Designing a minibinder against a TIGR00725 family protein

The surface of the TIGR00725 family protein covered by this minibinder was a patchwork of helices, strands and loops. It offered methionine, phenylalanine and leucine on the helices, several isoleucines and valines on the strands, and a scattering of charged side chains, many of them in the loops.

Target sequence: MKYHVRRIIGVIGPSHPDEEIYRLAFRVGELVGLQGWITVTGGLGGVMEAAACGARSSKGITVGLLPGDDPTSCNSCIDIPIATGLGEMRNFLIVRASGALISVGLSPGTLIEMATAVRIGKPLVALGLETSLPIEVRRARSPEEAIEYLKGLWRTGK

The 78-residue starting design: DDDDDDKKARKLHKELKKWAKKFMKSFKKGGPSKSDYNKFVKASTKWIHFAIRFGLKLRDDDNDDDDDDDIDFDDIFQ

Computed backbone of the complex, before any changes:
Amino acid sequence: MKYHVRRIIGVIGPSHPDEEIYRLAFRVGELVGLQGWITVTGGLGGVMEAAACGARSSKGITVGLLPGDDPTSCNSCIDIPIATGLGEMRNFLIVRASGALISVGLSPGTLIEMATAVRIGKPLVALGLETSLPIEVRRARSPEEAIEYLKGLWRTGK
Amino acid sequence: DDDDDDKKARKLHKELKKWAKKFMKSFKKGGPSKSDYNKFVKASTKWIHFAIRFGLKLRDDDNDDDDDDDIDFDDIFQ
Repeated sequence: MKYHVRRIIGVIGPSHPDEEIYRLAFRVGELVGLQGWITVTGGLGGVMEAAACGARSSKGITVGLLPGDDPTSCNSCIDIPIATGLGEMRNFLIVRASGALISVGLSPGTLIEMATAVRIGKPLVALGLETSLPIEVRRARSPEEAIEYLKGLWRTGK
Repeated sequence: DDDDDDKKARKLHKELKKWAKKFMKSFKKGGPSKSDYNKFVKASTKWIHFAIRFGLKLRDDDNDDDDDDDIDFDDIFQ
């Protein structure tokens, strides 16, 4: 392989995480940035903010897909705010725009995005997931393990 | 930056909003329309691909090096 392809990684998770989930999301963002990959989130608070700020701390590019029409409604760590104006349909764009996704924690909104990723065949790895789900989801024990899994997907296939 | 890029972005966004609205209406009416879903997917791919590229262009004031990588949006949106 003679060229480098930049990856877009969607990071999803609760809007109101506990402290541990926030730290995991921040570390995920850091690692995505260190890979030279682009971080995509919904651009708002919680895990979305933690991942974006982690990625910014490692000089990664951050994209926020916002549900409303105001591009300034994003958290302070978004480089490229995109005001979709789609409301809840924006969650589908997060999944669609991503080459792979990392979920951190769980909420009803996160579960919808995870199920969407599984249904449309996007690679997905879950962190901080202790609950049994009626869908098959790859789980990682640490942010580092999640990143290594994704690197492995692309090392052999491209 | 270019006036043509702005016009294209707004046109693609308007089309995406149209098909998102039609798809949501079909979902609430007793099940999602496969035709409306496919049109929403196509419109979303076109617009979000353009919007990300345009956003990167506007932010790229510190790109002083030879660009050794391009983003392959076809691979990303598969």

All structures and binding outcomes here came from computer predictions, not from laboratory measurements. A script chose the changes and applied them to the parent, meaning the best design so far. The first parent was the starting design, which could not be placed on the target with any confidence.

The first design changed two neighbors in the binder's first helix, F23T and M24Y. Neither old residue had a known partner on the target. The pair was predicted to be neutral, and the binder's position remained uncertain, so the parent stayed.

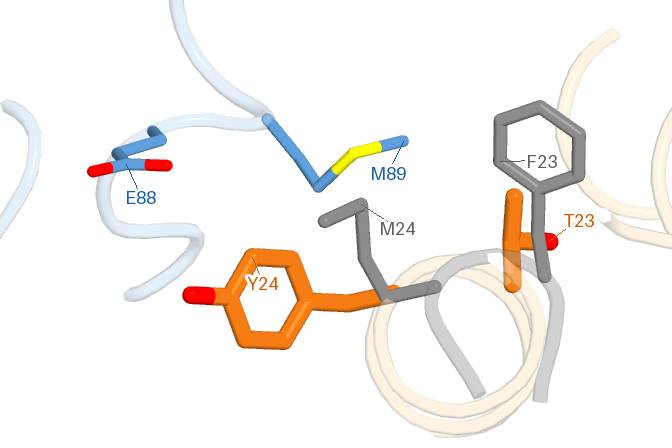
F23T and M24Y near target Glu88 and Met89, with old side chains in gray, new ones in orange and target residues in blue. These views use one predicted model apiece and draw its polar contacts as dashes; a bond that most other predictions lack is treated as absent in the text.

Next came K17E in the first helix, I71L in the loop after the second, and F77Y in the third, again with no established contacts to lose. Computed binding held level. Reversing a charge and modestly altering two nonpolar residues still left no reliable placement, and the changes were dropped.

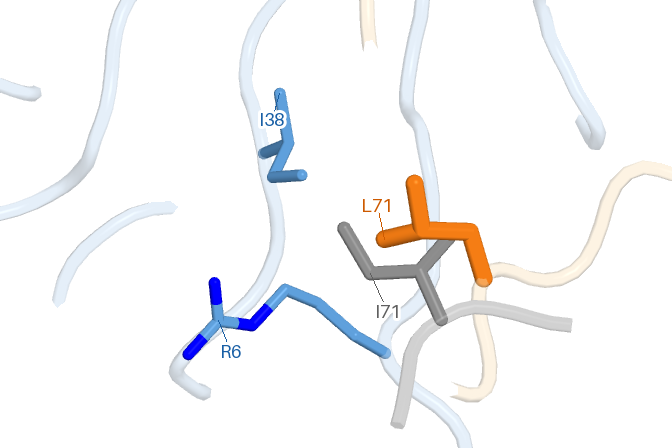
I71L with target Arg6 and Ile38.

R53D turned a positive side chain in the second helix, whose contacts were unknown, into a negative one. It was predicted to be neutral and was not kept. The complex was still too uncertain to interpret.

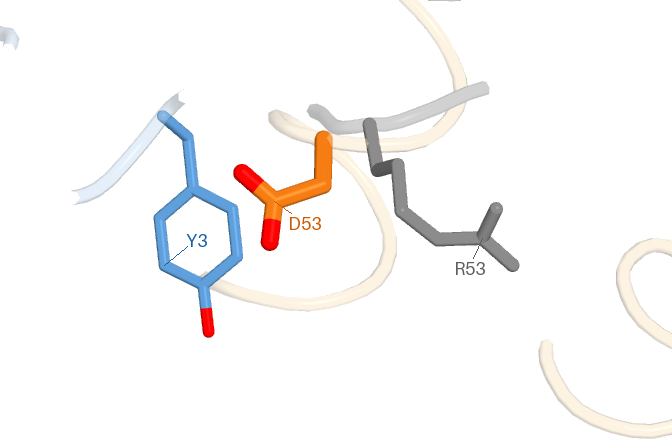
R53D with target Tyr3.

D5Y put an aromatic ring near the start of the first helix, replacing an aspartate with no known partner. Computed binding stayed about the same, the binder still had no settled site, and the aspartate was retained.

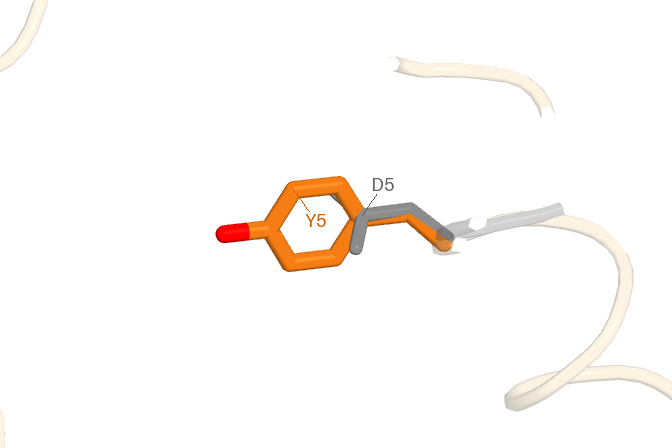
D5Y, with no target residue close enough to be drawn.

D69V removed a charge from the binder's acidic loop, while I76L reshaped a nonpolar side chain in the third helix. Neither position had dependable contacts. This design was also predicted to be neutral, and with its placement unresolved it was set aside.

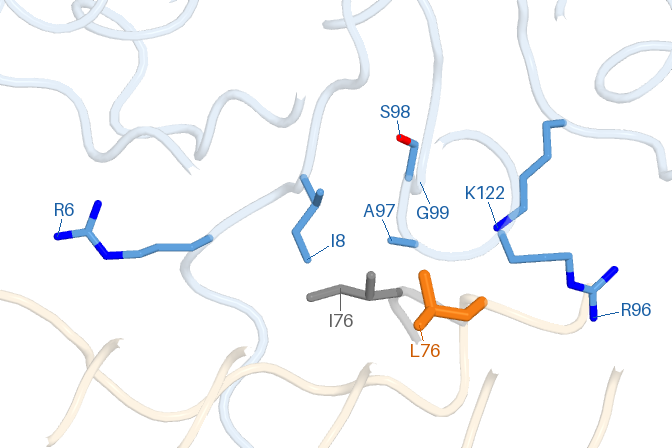
I76L among target residues including Ile8, Arg96, Ala97 and Lys122.

H49F in the second helix was paired with F77V in the third, both at positions with no assignable contacts. Computed binding went up, and this became the parent. The binder now had a defined place on the target, yet its Phe49 made no consistent contact and its Val77 only grazed target Arg96. Direct contacts did not explain the gain. Either change may have acted through the binder's own fold.

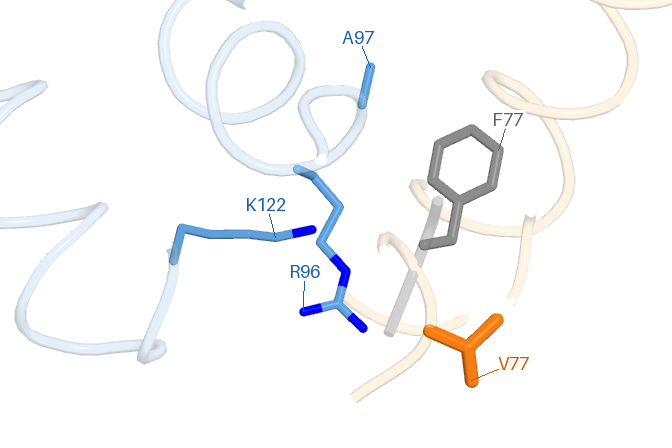
F77V with target Arg96, Ala97 and Lys122.

The following design combined F40Y in the second helix with I71M and D72L in the loop. In the parent, Phe40 lay against target Met89 and Phe92, Ile71 touched target Ile8, and Asp72 formed a salt bridge with target Arg7. The set was predicted to be neutral and was dropped. Binder Tyr40 kept the same partners, Met71 shifted to target Arg6, and Leu72 made a backbone-to-backbone hydrogen bond with that arginine. Binder Asp74 took over the bridge to target Arg7, suggesting that a nearby acid could cover for the missing one.

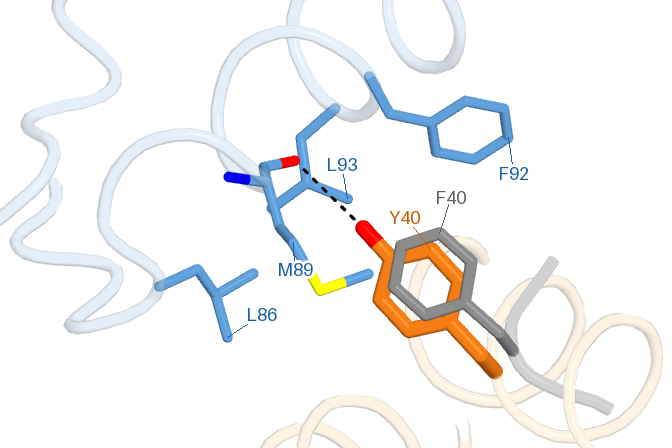
F40Y with target Leu86, Met89, Phe92 and Leu93.

I48V and F54L each shrank a side chain in the second helix. Binder Ile48 had rested on target Leu65 and Ala97, whereas Phe54 had no regular partner. The pair was predicted to be beneficial and was carried forward. Binder Val48 kept those contacts and added target Leu93, although binder His13 and Ile71 lost their packing against target Thr84 and Ile8, respectively. The shorter valine may have seated the helix better in this nonpolar patch, but Leu54, still off the interface, could have helped indirectly.

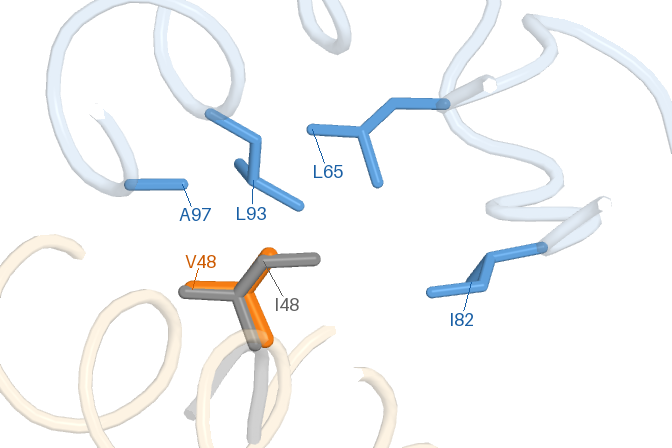
I48V with target Leu65, Ile82, Leu93 and Ala97.

M24W in the first helix then came with T45Y and W47I in the second. Binder Met24 had touched target Met89, Thr45 had hydrogen-bonded to target Arg96, and Trp47 had spanned target Ile82, Thr84 and Leu93. Computed binding went down sharply, and the parent stayed. The binder could no longer be placed reliably, so there were no new contacts to read. Enlarging two interface residues while removing a broad ring may have spoiled the fit, though no single change could be blamed.

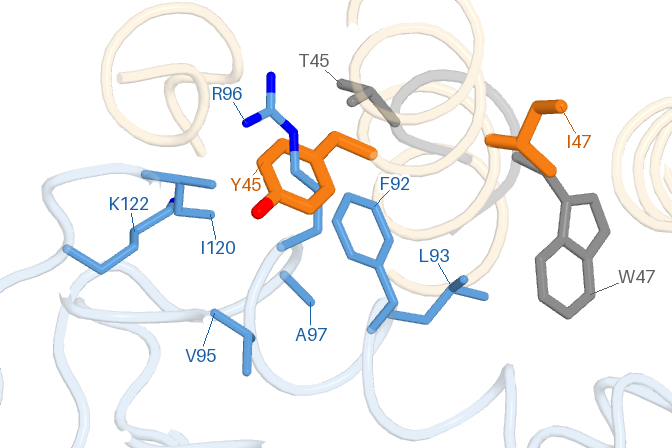
W47I and T45Y laid onto the parent's pose, with target residues including Phe92, Leu93 and Arg96.

Farther along the second helix, I52L altered a residue that sat against target Val63, and G55K added a long, charged side chain where glycine had just brushed target Ile80. The pair was predicted to be strongly deleterious and was discarded. Binder Leu52 reached target Val63 and Ile82, Lys55 met target Ile80 and Ile82, and binder Arg59 gained a salt bridge to target Asp79, while binder Ala51 lost target Ile82. The added contacts did not account for the decline. One possibility was that lysine crowded these isoleucines or brought a charge too close to them.

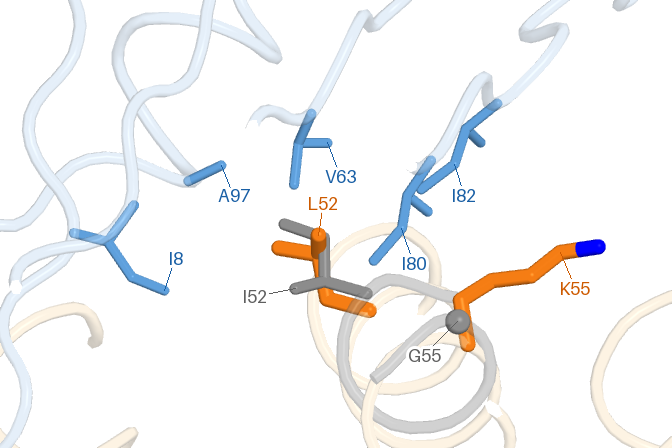
I52L and G55K with target residues including Val63, Ile80 and Ile82.

V48T was a single change to the second-helix valine that nestled among target Leu65, Leu93 and Ala97. Computed binding went down, so valine stayed. Binder Thr48 held on to target Leu65 alone. Threonine has nearly the shape of valine, with a hydroxyl in place of a methyl group, so the likely cost was putting a polar group in a greasy spot that could not repay its lost hydrogen bonds to water.

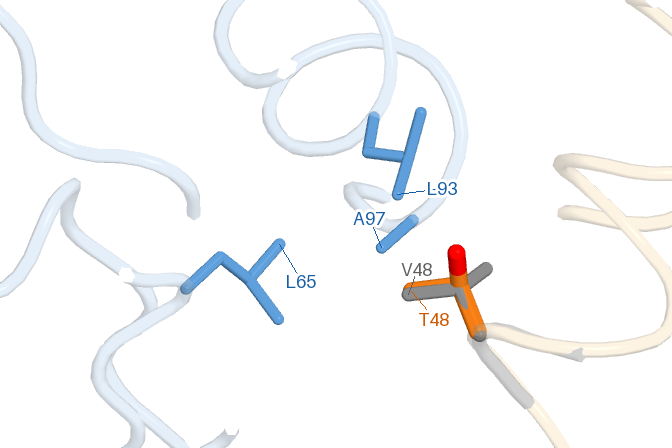
V48T with target Leu65, Leu93 and Ala97.

D66Q in the loop was combined with another try at I76L. Binder Asp66 had no lasting contact, while Ile76 touched target Ile8 and made a backbone hydrogen bond to target Lys122. The design was predicted to be neutral and was not adopted. Neither new residue engaged the target consistently, which suggested that those third-helix contacts contributed little.

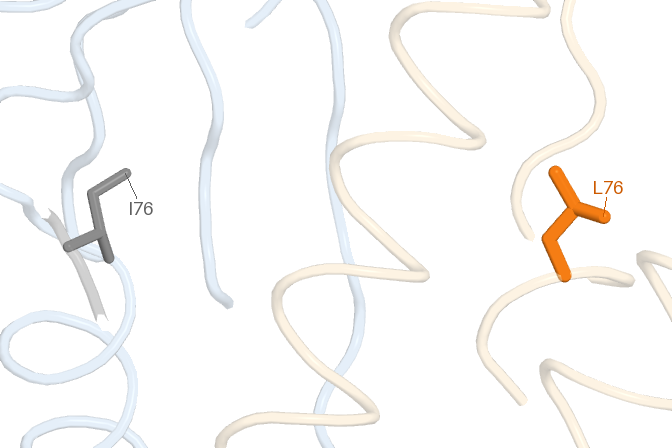
I76L with the old binder laid onto the new pose and no target residue near enough to be drawn.

T45D placed an acid at the second-helix position where threonine hydrogen-bonded to target Arg96. Computed binding went up, and the change entered the parent. Binder Asp45 formed a salt bridge with the same arginine, while binder Phe23 eased away from target Met89. Because this change came alone, the gain belonged to it, most likely because a negative carboxylate complemented arginine better than a neutral hydroxyl did.

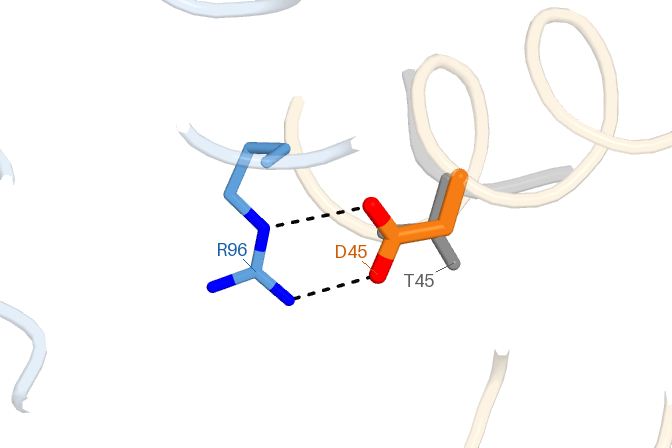
T45D with target Arg96.

D45S, V48A and I76K were then made together. Binder Asp45 held the bridge to target Arg96, Val48 contacted target Leu65, Leu93 and Ala97, and Ile76 had no stable partner in this parent. The combination was predicted to be strongly deleterious and was dropped. The binder's placement became uncertain again. Losing both the charge pair and nonpolar bulk from the second helix was a plausible cause, although the new lysine could also have mattered.

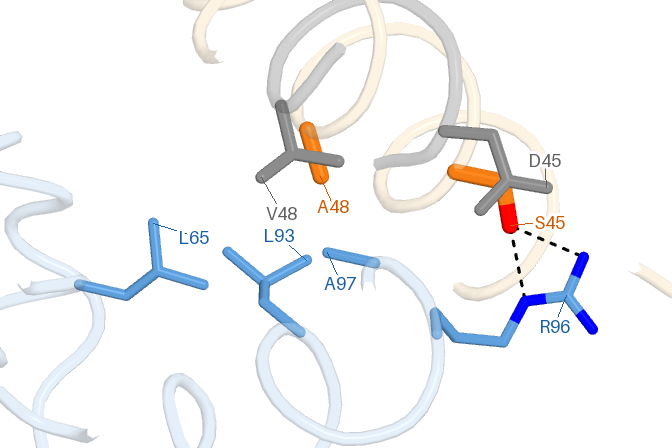
V48A and D45S with target Leu65, Leu93, Arg96 and Ala97.

Y37R and W47E exchanged two aromatic residues of the second helix for charged ones. Binder Tyr37 had leaned on target Phe92, and Trp47 on target Ile82, Thr84 and Leu93. Computed binding went down steeply, leaving the parent in place. Neither new side chain found a consistent partner, and contacts shifted elsewhere: binder Phe40 gained target Leu93, for example, while binder His13 lost its hydrogen bond to the backbone of target Thr84. Charged groups were probably poor replacements for rings on this largely nonpolar surface, though their separate effects were unknown.

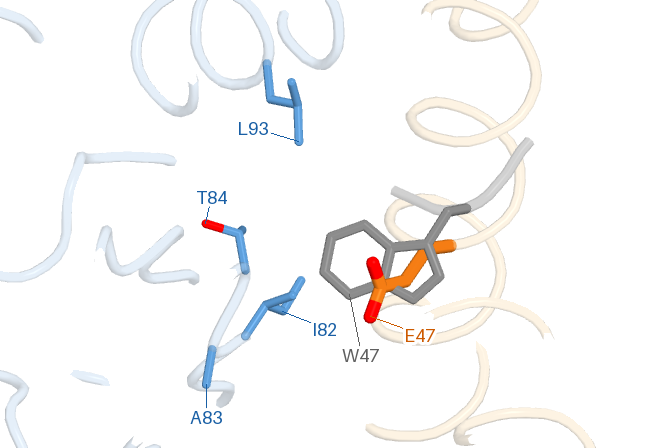
W47E with target Ile82, Ala83, Thr84 and Leu93.

A20L and M24W enlarged two first-helix residues that both touched target Met89. The pair was predicted to be neutral and was not kept. Binder Leu20 still reached that methionine, but Trp24 did not. The salt bridge from binder Lys17 to target Asp69 also disappeared, as did the contact between binder Tyr37 and target Phe92. Tryptophan at position 24 was thus tolerated in this setting, hinting that the earlier decline with M24W owed more to T45Y, W47I or the combination.

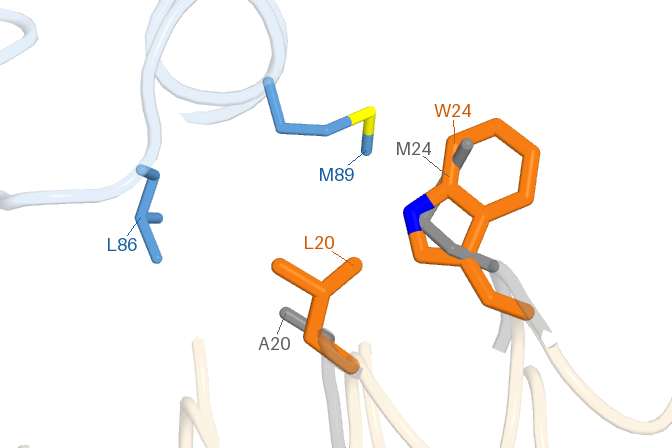
A20L and M24W with target Leu86 and Met89.

Another design joined F23Y in the first helix to W47F and L56V in the second. Binder Phe23 only skimmed target Met89, Trp47 covered target Ile82, Thr84 and Leu93, and Leu56 met target Ile38, Ile61 and Ile80. The set was predicted to be beneficial, and all three changes were kept. Binder Tyr23 remained marginal, Phe47 retained only target Ile82, and Val56 only target Ile61. Elsewhere, binder His13, Phe40 and Val41 gained packing against target Thr84, Leu93 and Arg96, respectively, while binder Val48 lost target Ala97. Smaller side chains that were still nonpolar may have let their neighbors settle closer, but the credit could not be divided.

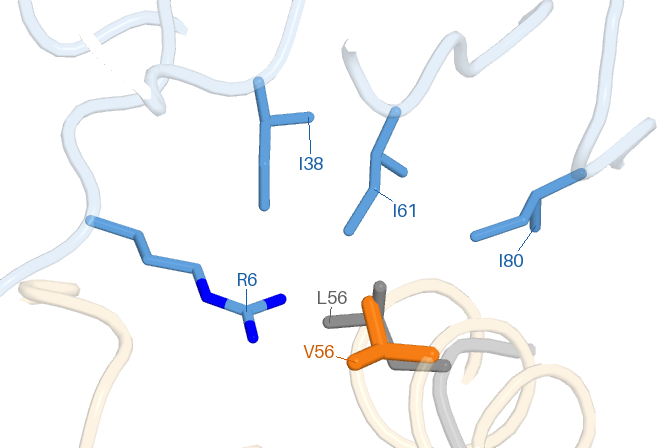
L56V with target Arg6, Ile38, Ile61 and Ile80.

D70L in the loop came with F73M in the third helix. Binder Asp70 had shared a backbone hydrogen bond with target Arg6, and Phe73 had rested on target Ile8. Computed binding was essentially unchanged, and the parent stayed. Binder Leu70 made only glancing contact with target His4, and Met73 had no regular partner. Binder Asp75 also let go of target Gly99 and Lys122, and binder Ile76 of target Ala97, again suggesting that contacts at this end mattered relatively little.

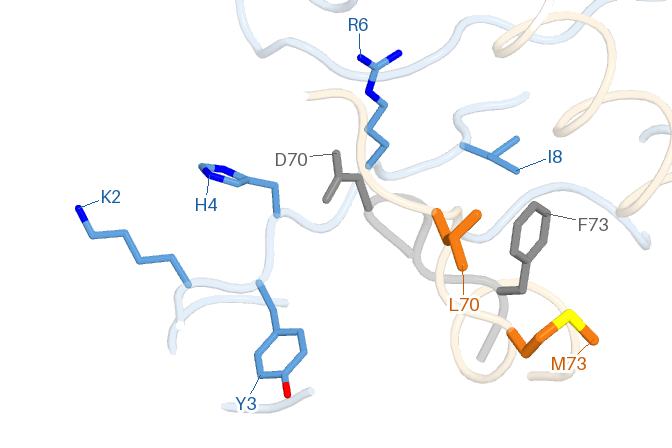
D70L and F73M with target residues including His4, Arg6 and Ile8.

The best design overall was therefore the one completed by F23Y, W47F and L56V, which also inherited H49F, F77V, I48V, F54L and T45D. Its computed binding was far better than that of the starting design, and its interface was predicted with confidence.

Final sequence: DDDDDDKKARKLHKELKKWAKKYMKSFKKGGPSKSDYNKFVKASDKFVFFAIRLGVKLRDDDNDDDDDDDIDFDDIVQ

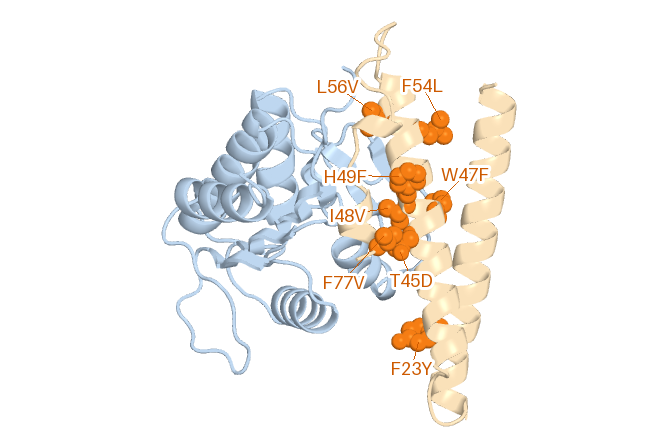
The whole final complex, with the target in pale blue, the binder in pale orange and side chains that differ from the start as orange spheres.

Against this target, the predictions favored a helix presenting a mostly nonpolar face. On the binder's second helix, aromatic residues at 37 and 40 covered target Phe92, Phe47 and Ala51 met target Ile82, Val48 fitted against target Leu65 and Leu93, and Ile52 and Val56 reached target Val63 and Ile61. The clearest preferences, each supported by a single change, were a nonpolar side chain at binder position 48 and an acid at 45 facing target Arg96. The first helix added nonpolar contacts with target Leu86 and Met89 and a lysine opposite target Asp69. The acidic loop and third helix lay along target Arg6, Arg7 and Ile8, but tolerated a range of changes.

The predictions disfavored a polar group at binder position 48. With less certainty, because the changes came in groups, they also argued against charges at 37 and 47, leucine at 52 with lysine at 55, and replacing the partner of target Arg96 while cutting back 47 or 48 to isoleucine or alanine, respectively. Extra bulk and extra contacts were no guarantee of better computed binding, and the favored design paired moderately sized nonpolar side chains with a well-placed charge.